# Changing an antibody Fv against a bacterial heavy-metal resistance protein

## The starting design

The starting design was an antibody Fv, a pair of heavy and light variable domains, lying against a helical surface of a bacterial heavy-metal resistance protein.

Target sequence: MRLVLLIGALALSATTTLAAQPTAGPPGRPQPPDPLGESFFPPELIMSHQAELALQETQRATIMTELQQAQAKFVELQWRMSAEAERLAKLLQPTTVNEAQALEQIDRTLAVEREIKRAQVALLIRIKNVLTTQQQAKLAALRRGG

Starting design: VH: EVQLVESGGGLVKPGGSLKLSCTASGFTVSDYSMSWVRQTPEKRLEWVAFILKEEDYKYYPDTVKGRFTISRDNAENTLYLQMSSLKSEDTAIYYCARDHLAVIAYWGLGTTLTVSS VL: DIQMTQSPSSLSASLGGRVTITCKASQDIRKLLAWYQHKPGKGPRLLIHYTELLQPGIPSRFSGSGSGRDYSFSISNLEPEDVATYYCLQNKNGFSFGAGTKLELK

Predicted complex (target, then binder):
């Protein structure tokens, strides 16, 4: 399936919030830092180091619940994004394209992307807030190479 | 108590049409994403239709796209599957199901469609 | 499309024993995997979602694990009511079921 997604596919792809630009700019230019990624801990990092973090069962259960709920929302948003992409493709198919309708459709696609980004950040905040200061310090050290 | 009761199955000739119904109780069909899933005679489970609760977006696999239509009627609290251009490979038990956390969670007992000449 | 390869197609095991069923996805499904029990004359029953989270009312002798493309489902302390066909489902992109595993007791 050939889907032309402007910004939604970049936001909807399962790139971590640590990835600043999955499609890099010209060669020889450094990637911009990801200041949100520096403050947050990927769930995969937390769950792969549970013993080192001394993660309590109540913390683990909360993180797992938050992960499941966020993943369910991302799946729903991916379904919505697929519908918006199909609508855009249909609007662009004719030899004469209605600009106002096409741009309105792009605005709808961006609204879904906004929801995805907010959900990603909300998840990372909720997970961070479950962790103690000491656990966060250990995760920061592990992220730097461990 | 969540209950889903399918009806409308039967024997149909190839090329025919049939509409399945699924009456829900214990919840409102418009508040949840809903699915139709079928079990073939070979005991394979195949998703055939999905309706997203938000804005009633509808999705189908390529095997049935253009032939099947999912819809719902909030006044009757009922989900539908309109099937046309039926083929022998559409012979199956058809289940209505309700979503929970983006997973196909609560299933009915099924209704049988047989497509045969 | 994401294809699910479920193994084995059938199992025979003793009462009180333990079995393991596997599903391999054609691509990373990020733990978006569920397990179902299906008995003739009934609708499928969701046992586990998100790889390892048990549905309310499901006994803890059912368990799931995995990541990436590789997932496992186990039943310990097998009981007669566990005779059924078991299916995995990925819900990362569309819905795809494994081919099923028929479990019988010896």
């Amino acid at each position: 399936m050939r889907l032309v997604l402007l910004i939604g596919a970049l936001a909807l792809s399962a790139t971590t919030t640590l990835a600043a630009q999955p499609t890099a700019g010209p060669p020889g230019r450094p990637q911009p830092p990801d200041p949100l990624g520096e403050s947050f801990f990927p769930p995969e990092l937390i769950m792969s180091h549970q013993a080192e973090l001394a993660l309590q069962e109540t913390q683990r259960a909360t993180i797992m619940t938050e992960l499941q709920q966020a993943q369910a929302k991302f799946v729903e948003l991916q379904w919505r994004m697929s519908a918006e992409a199909e609508r855009l493709a249909k609007l662009l198919q004719p030899t004469t394209v209605n600009e106002a309708q096409a741009l309105e459709q792009i605005d709808r696609t961006l609204a879904v992307e906004r929801e995805i980004k907010r959900a990603q950040v909300a998840l990372l905040i909720r997970i961070k807030n479950v962790l103690t200061t000491q656990q966060q310090a250990k995760l920061a050290a592990l992220r730097r190479g461990g | 108590e969540v209950q889903l009761v399918e009806s409308g199955g039967g024997l149909v000739k190839p090329g025919g049409s049939l509409k399945l119904s699924c009456t829900a109780s214990g919840f409102t069909v418009s508040d949840y994403s809903m699915s139709w899933v079928r079990q073939t005679p070979e005991k394979r489970l195949e998703w055939v239709a999905f309706i997203l609760k938000e804005e009633d977006y509808k999705y189908y696999p390529d095997t049935v796209k253009g032939r099947f239509t999912i819809s719902r009627d909030n006044a009757e609290n009922t989900l539908y599957l309109q099937m046309s251009s039926l083929k022998s490979e559409d012979t199956a038990i058809y289940y209505c199901a309700r979503d929970h956390l983006a997973v196909i969670a609560y299933w009915g007992l099924g209704t049988t469609l047989t497509v045969s000449s | 499309d994401i294809q699910m390869t479920q193994s084995p197609s059938s199992l025979s095991a003793s009462l009180g024993g333990r079995v393991t069923i596997t599903c391999k996805a054609s691509q990373d499904i990020r733990k978006l995997l569920a397990w179902y029990q299906h008995k003739p004359g009934k609708g499928p029953r969701l046992l586990i979602h998100y790889t390892e989270l048990l549905q309310p009312g499901i006994p803890s002798r059912f368990s799931g694990s995995g990541s990436g493309r590789d997932y496992s489902f186990s039943i310990s302390n097998l009981e007669p009511e566990d005779v059924a066909t078991y299916y995995c489902l990925q819900n990362k992109n569309g819905f795809s079921f494994g081919a099923g595993t028929k479990l019988e007791l010896k």

All structures and binding outcomes here were computed from predicted interfaces, not measured. Binder residues carry H: or L: for the heavy or light chain, and target residues have no prefix. Numbering runs sequentially along each chain rather than following an antibody scheme.

H:Trp47, H:Phe50, H:Leu52, H:Tyr59 and L:Phe95 gathered around the target's Trp79. The third heavy-chain binding loop, CDR-H3, rested on Gln68, Ala72 and Val75. Farther along, L:Tyr50 lay across Met64, Leu67, Gln68 and Gln71, and L:Glu52 formed a salt bridge with Arg60.

Each variant was made from the best design so far, called the reference, beginning with this one.

## H:Phe50 to Val, H:Tyr57 to His and L:Lys92 to Asn

In CDR-H2, H:Phe50 pressed against Trp79, while H:Tyr57 contacted Arg80, Ala83 and Arg87 and hydrogen-bonded to Glu84. L:Lys92, in CDR-L3, grazed Gln78. Placed in the reference, these changes shifted predicted binding unfavorably and were dropped.

The pose moved. H:Val50 still met Trp79 and L:Asn92 still grazed Gln78, but H:His57 kept only Arg80. H:Leu52 lost Arg80, and L:His49 lost Gln68. The smaller heavy-chain residues may have filled the interface less well, though no change was tested alone.

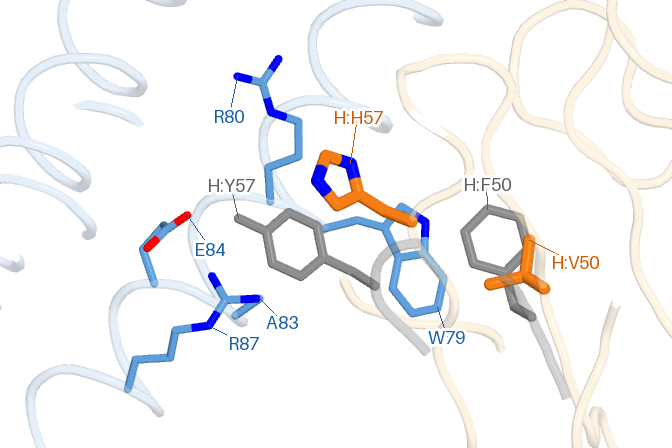
H:Tyr57 to His and H:Phe50 to Val, with old side chains in gray, new ones in orange, and target Trp79, Arg80, Ala83, Glu84 and Arg87 in blue. Here and below, any dashes link polar atoms that lie close in one sampled model; the description keeps to bonds found in a majority of the models.

## L:Arg30 to Leu

L:Arg30, in CDR-L1, had no consistent target contact. Set against the reference, the leucine variant was predicted to be a much weaker binder and was discarded.

It could not be placed reliably on the target, and the contacts did not explain so large a loss.

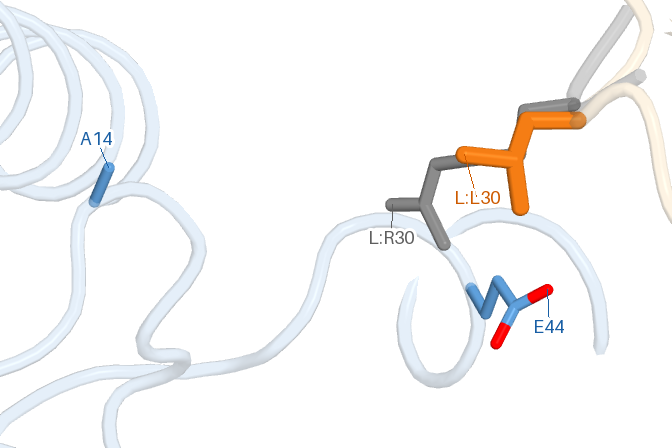
L:Arg30 to Leu, with target Ala14 and Glu44.

## L:Lys31 to Trp

The neighboring L:Lys31 also lacked a steady partner. For tryptophan here, the computed binding verdict was favorable, and the variant became the reference.

L:Trp31 settled against Glu44 and Met47. Elsewhere, H:Lys53 gained packing and a salt bridge with Glu76, while H:Tyr57 lost Arg80. The broad indole ring probably helped by covering surface that the flexible lysine had left unused.

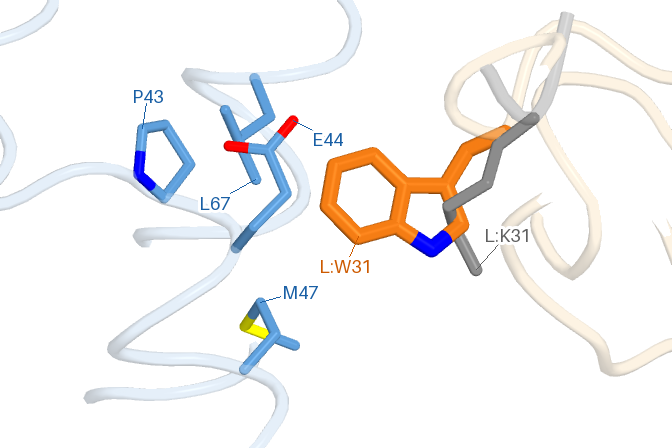
L:Lys31 to Trp, with target Pro43, Glu44, Met47 and Leu67.

## H:Tyr57 to Phe

H:Tyr57 now lay against Ala83 and Arg87 and hydrogen-bonded to Glu84 and Arg87. Phenylalanine, which lacks the hydroxyl, left predicted binding about where it was, and the reference stayed.

The new ring contacted Ser82, Ala83 and Glu86, and H:Tyr59 reached Met1. Either the hydrogen bonds contributed little, as is common where water competes for them, or the new packing offset their loss.

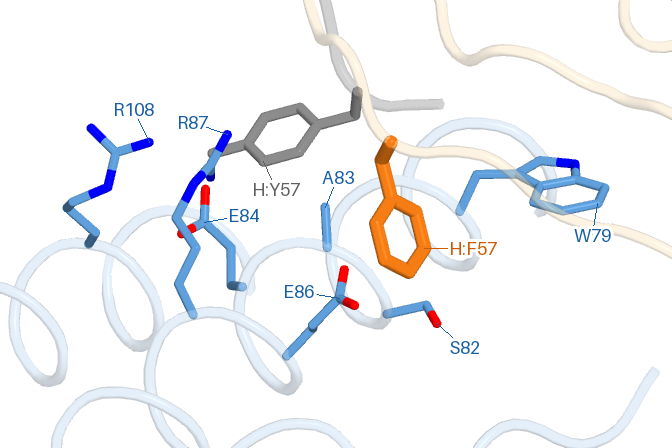
H:Tyr57 to Phe, with target residues including Ser82, Ala83, Glu84, Glu86 and Arg87.

## H:Leu101 to Tyr, L:Glu52 to Arg and L:Phe95 to Pro

H:Leu101, in CDR-H3, brushed Gln68 and Ala72. L:Glu52, in CDR-L2, paired with Arg60 and touched Met64, while L:Phe95, in CDR-L3, met Trp79. This variant was modelled as a far weaker binder than the reference and was set aside.

No dependable pose emerged. Plausible causes included a positive charge facing Arg60 and the loss of an aromatic ring beside Trp79, but the three effects could not be separated.

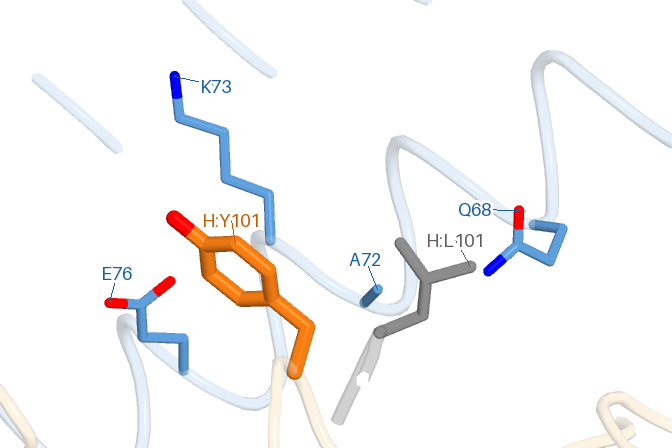
H:Leu101 to Tyr, with the variant laid onto the reference pose beside target Gln68, Ala72, Lys73 and Glu76.

## H:Leu101 to Asn

Here H:Leu101, with its light touch on Gln68 and Ala72, was changed alone. The predicted binding verdict on asparagine was unfavorable, so leucine stayed.

H:Asn101 skimmed the same residues, so the contacts offered little explanation. Perhaps the amide paid a cost for shedding water without gaining a hydrogen bond.

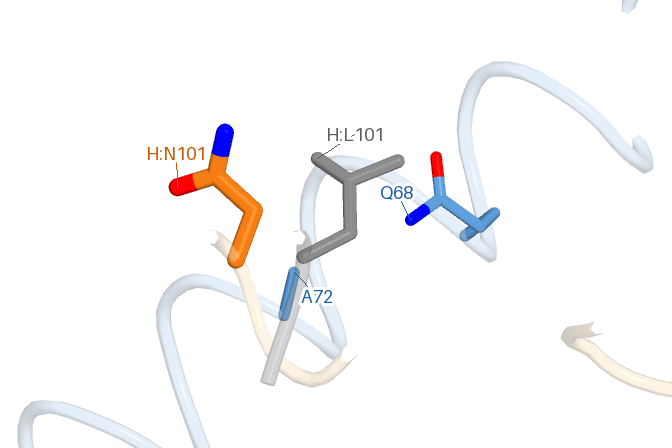
H:Leu101 to Asn, with target Gln68 and Ala72.

## H:Leu52 to Lys, H:Tyr59 to Thr and H:Leu101 to Val

In CDR-H2, H:Leu52 rested on Arg80, and H:Tyr59 both packed against Trp79 and hydrogen-bonded to its backbone. H:Leu101 still brushed Gln68 and Ala72. Together, the changes shifted computed binding very unfavorably and were not kept.

The variant's placement was uncertain. Lysine may have been repelled by Arg80, and threonine may have been too short to replace tyrosine, but neither was isolated.

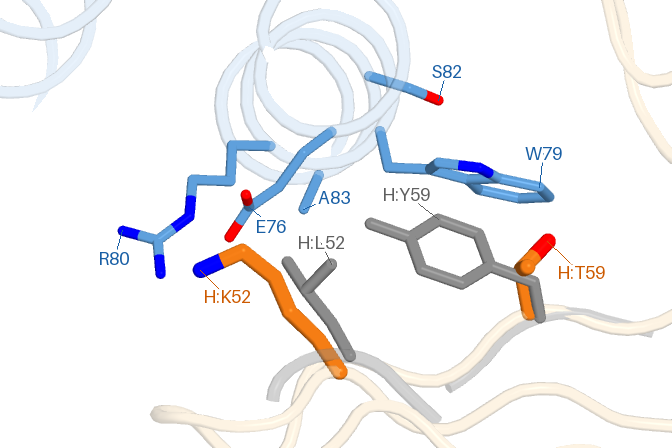
H:Leu52 to Lys and H:Tyr59 to Thr, overlaid on the reference pose with target Glu76, Trp79, Arg80, Ser82 and Ala83.

## L:Trp31 to Tyr

L:Trp31 lay on Glu44 and Met47. Compared with the reference, the tyrosine variant was a weaker predicted binder, and tryptophan was retained.

L:Tyr31 made no lasting target contact. An aromatic ring was apparently not enough, and the position seemed to need the larger face of the indole.

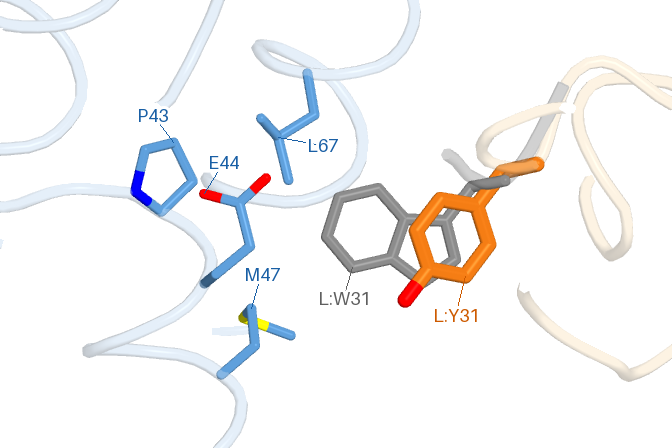
L:Trp31 to Tyr, with target Pro43, Glu44, Met47 and Leu67.

## H:Tyr57 to Phe, L:Asn91 to Tyr and L:Asn93 to Pro

H:Tyr57 engaged Ala83, Glu84 and Arg87. In CDR-L3, L:Asn91 grazed Val75, and L:Asn93 had no regular partner. For this combination, the modelled binding verdict was favorable, and all three changes entered the reference.

L:Pro93 fitted against Val75, Gln78 and Trp79, while L:Tyr91 only grazed Val75. H:Phe57 contacted Ala83, Glu84 and Arg87. L:Arg30 gained a backbone hydrogen bond to Gln71, and H:Lys53 lost its packing on Glu76. Since H:Tyr57 to Phe alone had been neutral, the gain probably involved the light-chain pair. Proline's new nonpolar contacts were one possible source.

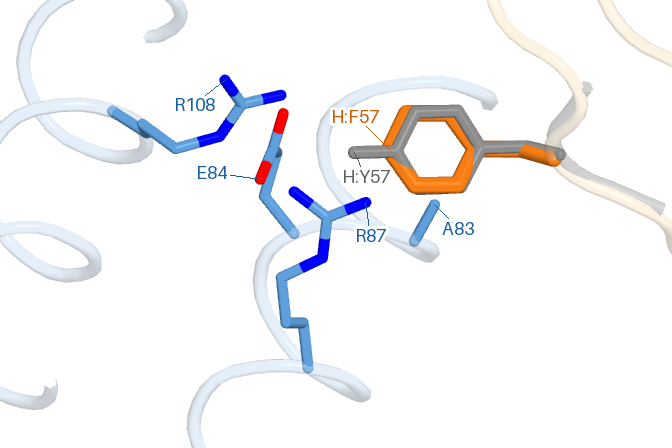
H:Tyr57 to Phe, with target Ala83, Glu84, Arg87 and Arg108.

## H:Lys53 to Arg

H:Lys53, in CDR-H2, formed a salt bridge with Glu76. Arginine in its place left predicted binding essentially unchanged and was not carried forward.

H:Arg53 kept the bridge and added packing on Glu76, but sat near the positive Arg80. Contacts also rearranged around H:Glu55 and H:Phe57. The gains and penalties may have cancelled.

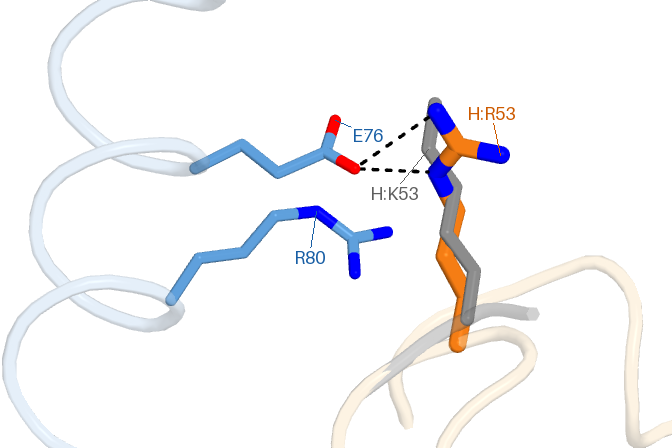
H:Lys53 to Arg, with target Glu76 and Arg80.

## H:Leu101 to Asp, L:Lys92 to Ser and L:Gly94 to Pro

H:Leu101 lightly touched Gln68 and Ala72. In CDR-L3, L:Lys92 now had no steady contact, and L:Gly94 skimmed Trp79. Set against the reference, this variant was a stronger predicted binder and replaced it.

H:Asp101 hydrogen-bonded to Gln68, while L:Ser92 and L:Pro94 only brushed Gln78 and Trp79, respectively. H:Lys53 regained packing on Glu76, and H:Phe57 traded Arg87 for Trp79 and Ser82. H:Tyr59 lost its hydrogen bond, and H:Glu55 lost a salt bridge with Arg108. Aspartate may have helped through the bond that asparagine had not made, and proline may have stiffened its loop, but the credit belonged to the set.

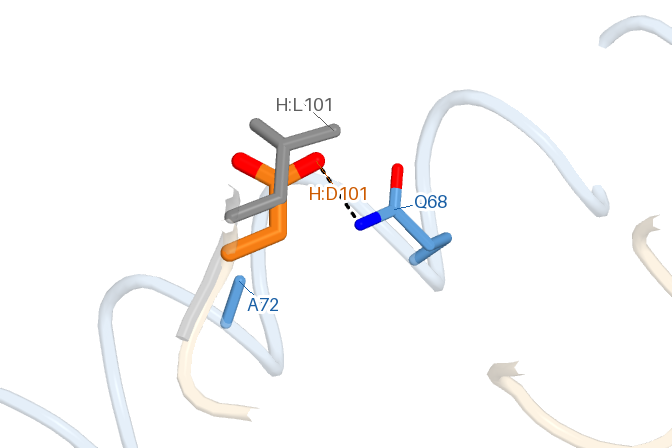
H:Leu101 to Asp, with target Gln68 and Ala72.

## H:Asp101 to Leu, H:Ile104 to Met and L:Tyr91 to Asn

H:Asp101 bonded to Gln68, its CDR-H3 neighbor H:Ile104 had no stable target contact, and L:Tyr91 grazed Val75. The computed binding verdict on these changes was strongly unfavorable, and the reference stood.

H:Leu101 merely brushed Gln68 and Ala72, and neither H:Met104 nor L:Asn91 held the target. Gln71 lost its hydrogen bonds with L:Arg30 and L:Tyr50, and L:Leu32 came off Val75. Beyond the missing Gln68 bond, the changes may have removed support for nearby light-chain loops.

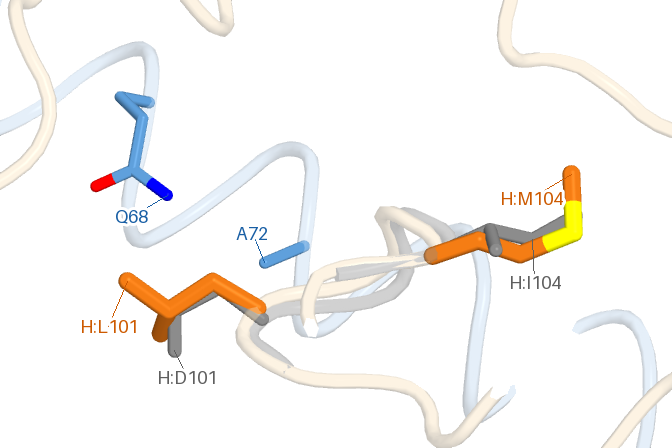
H:Asp101 to Leu and H:Ile104 to Met, with target Gln68 and Ala72.

## L:Leu32 to Asn

L:Leu32, in CDR-L1, sat against Val75. Placed in the reference, asparagine shifted predicted binding sharply for the worse and was rejected.

L:Asn32 scarcely reached Gln71 and Val75, and Gln71 again lost its bonds with L:Arg30 and L:Tyr50. A polar amide is a poor partner for valine, and leucine's hydrophobic contact probably also kept the neighboring hydrogen bonds aligned.

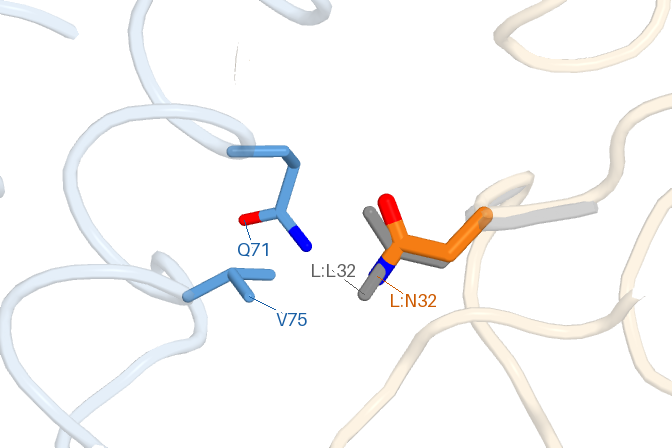
L:Leu32 to Asn, with target Gln71 and Val75.

## H:Leu52 to Glu, L:Trp31 to Leu and L:Tyr50 to Leu

H:Leu52 now touched Trp79, and L:Trp31 covered Pro43, Glu44, Met47 and Leu67. L:Tyr50, in CDR-L2, spanned Met64, Leu67, Gln68 and Gln71, hydrogen-bonding to the last. The variant was predicted to bind far more weakly than the reference and was dropped.

The pose moved, leaving L:Leu31 without steady contact, L:Leu50 on Gln68 alone, and H:Glu52 just grazing Glu76 and Arg80. New contacts, including a salt bridge from H:Lys65 to Glu86, did not compensate. Losing both broad aromatic faces probably mattered, though the added charge could also have contributed.

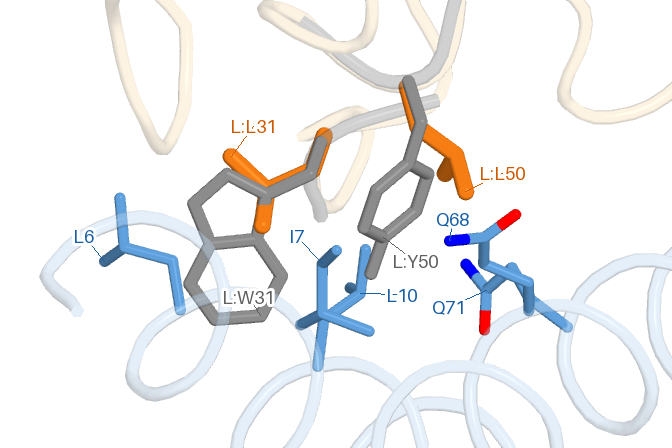
L:Trp31 to Leu and L:Tyr50 to Leu, with the old binder laid onto the new pose beside target Leu6, Ile7, Leu10, Gln68 and Gln71.

## The final design

The best design carried H:Tyr57 to Phe, H:Leu101 to Asp, L:Lys31 to Trp, L:Asn91 to Tyr, L:Lys92 to Ser, L:Asn93 to Pro and L:Gly94 to Pro. Its predicted binding was far better than the starting design's, and its interface was modelled with confidence.

Final sequence: VH: EVQLVESGGGLVKPGGSLKLSCTASGFTVSDYSMSWVRQTPEKRLEWVAFILKEEDFKYYPDTVKGRFTISRDNAENTLYLQMSSLKSEDTAIYYCARDHDAVIAYWGLGTTLTVSS VL: DIQMTQSPSSLSASLGGRVTITCKASQDIRWLLAWYQHKPGKGPRLLIHYTELLQPGIPSRFSGSGSGRDYSFSISNLEPEDVATYYCLQYSPPFSFGAGTKLELK

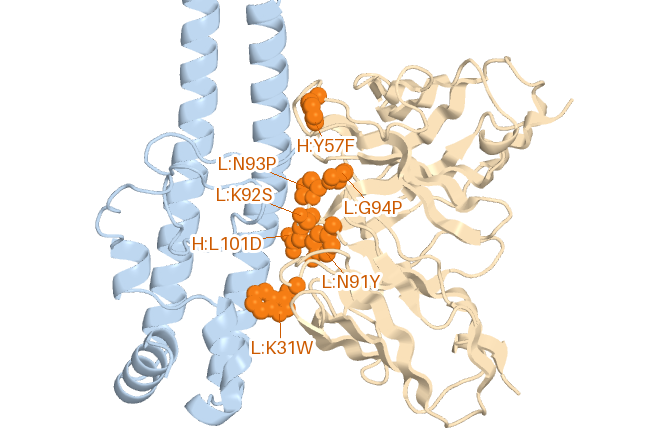
The whole final complex, with the target in pale blue, the binder in pale orange, and side chains that differ from the start as orange spheres.

## What this target wants from a binder

The predictions favored aromatic and nonpolar side chains around Trp79, supplied by H:Trp47, H:Phe50, H:Leu52, H:Phe57, H:Tyr59 and L:Pro93. Single changes gave the clearest support to L:Trp31 on the Met47 patch and L:Leu32 against Val75. They also supported keeping L:Arg30, which in the final design paired with Glu44.

The favored polar contacts were H:Asp101 with Gln68, L:Tyr50 and L:Arg30 with Gln71, L:Glu52 with Arg60, H:Glu55 with Arg80 and Arg87, and either H:Lys53 or H:Arg53 with Glu76. H:Asp101 and the proline-bearing CDR-L3 were supported only in combinations.

The predictions argued against a smaller side chain in place of L:Trp31, asparagine at L:32 or H:101, and leucine at L:30. Less directly, they disfavored stripping aromatic rings from around Trp79 or Gln71 and introducing positive charges opposite Arg60 or Arg80.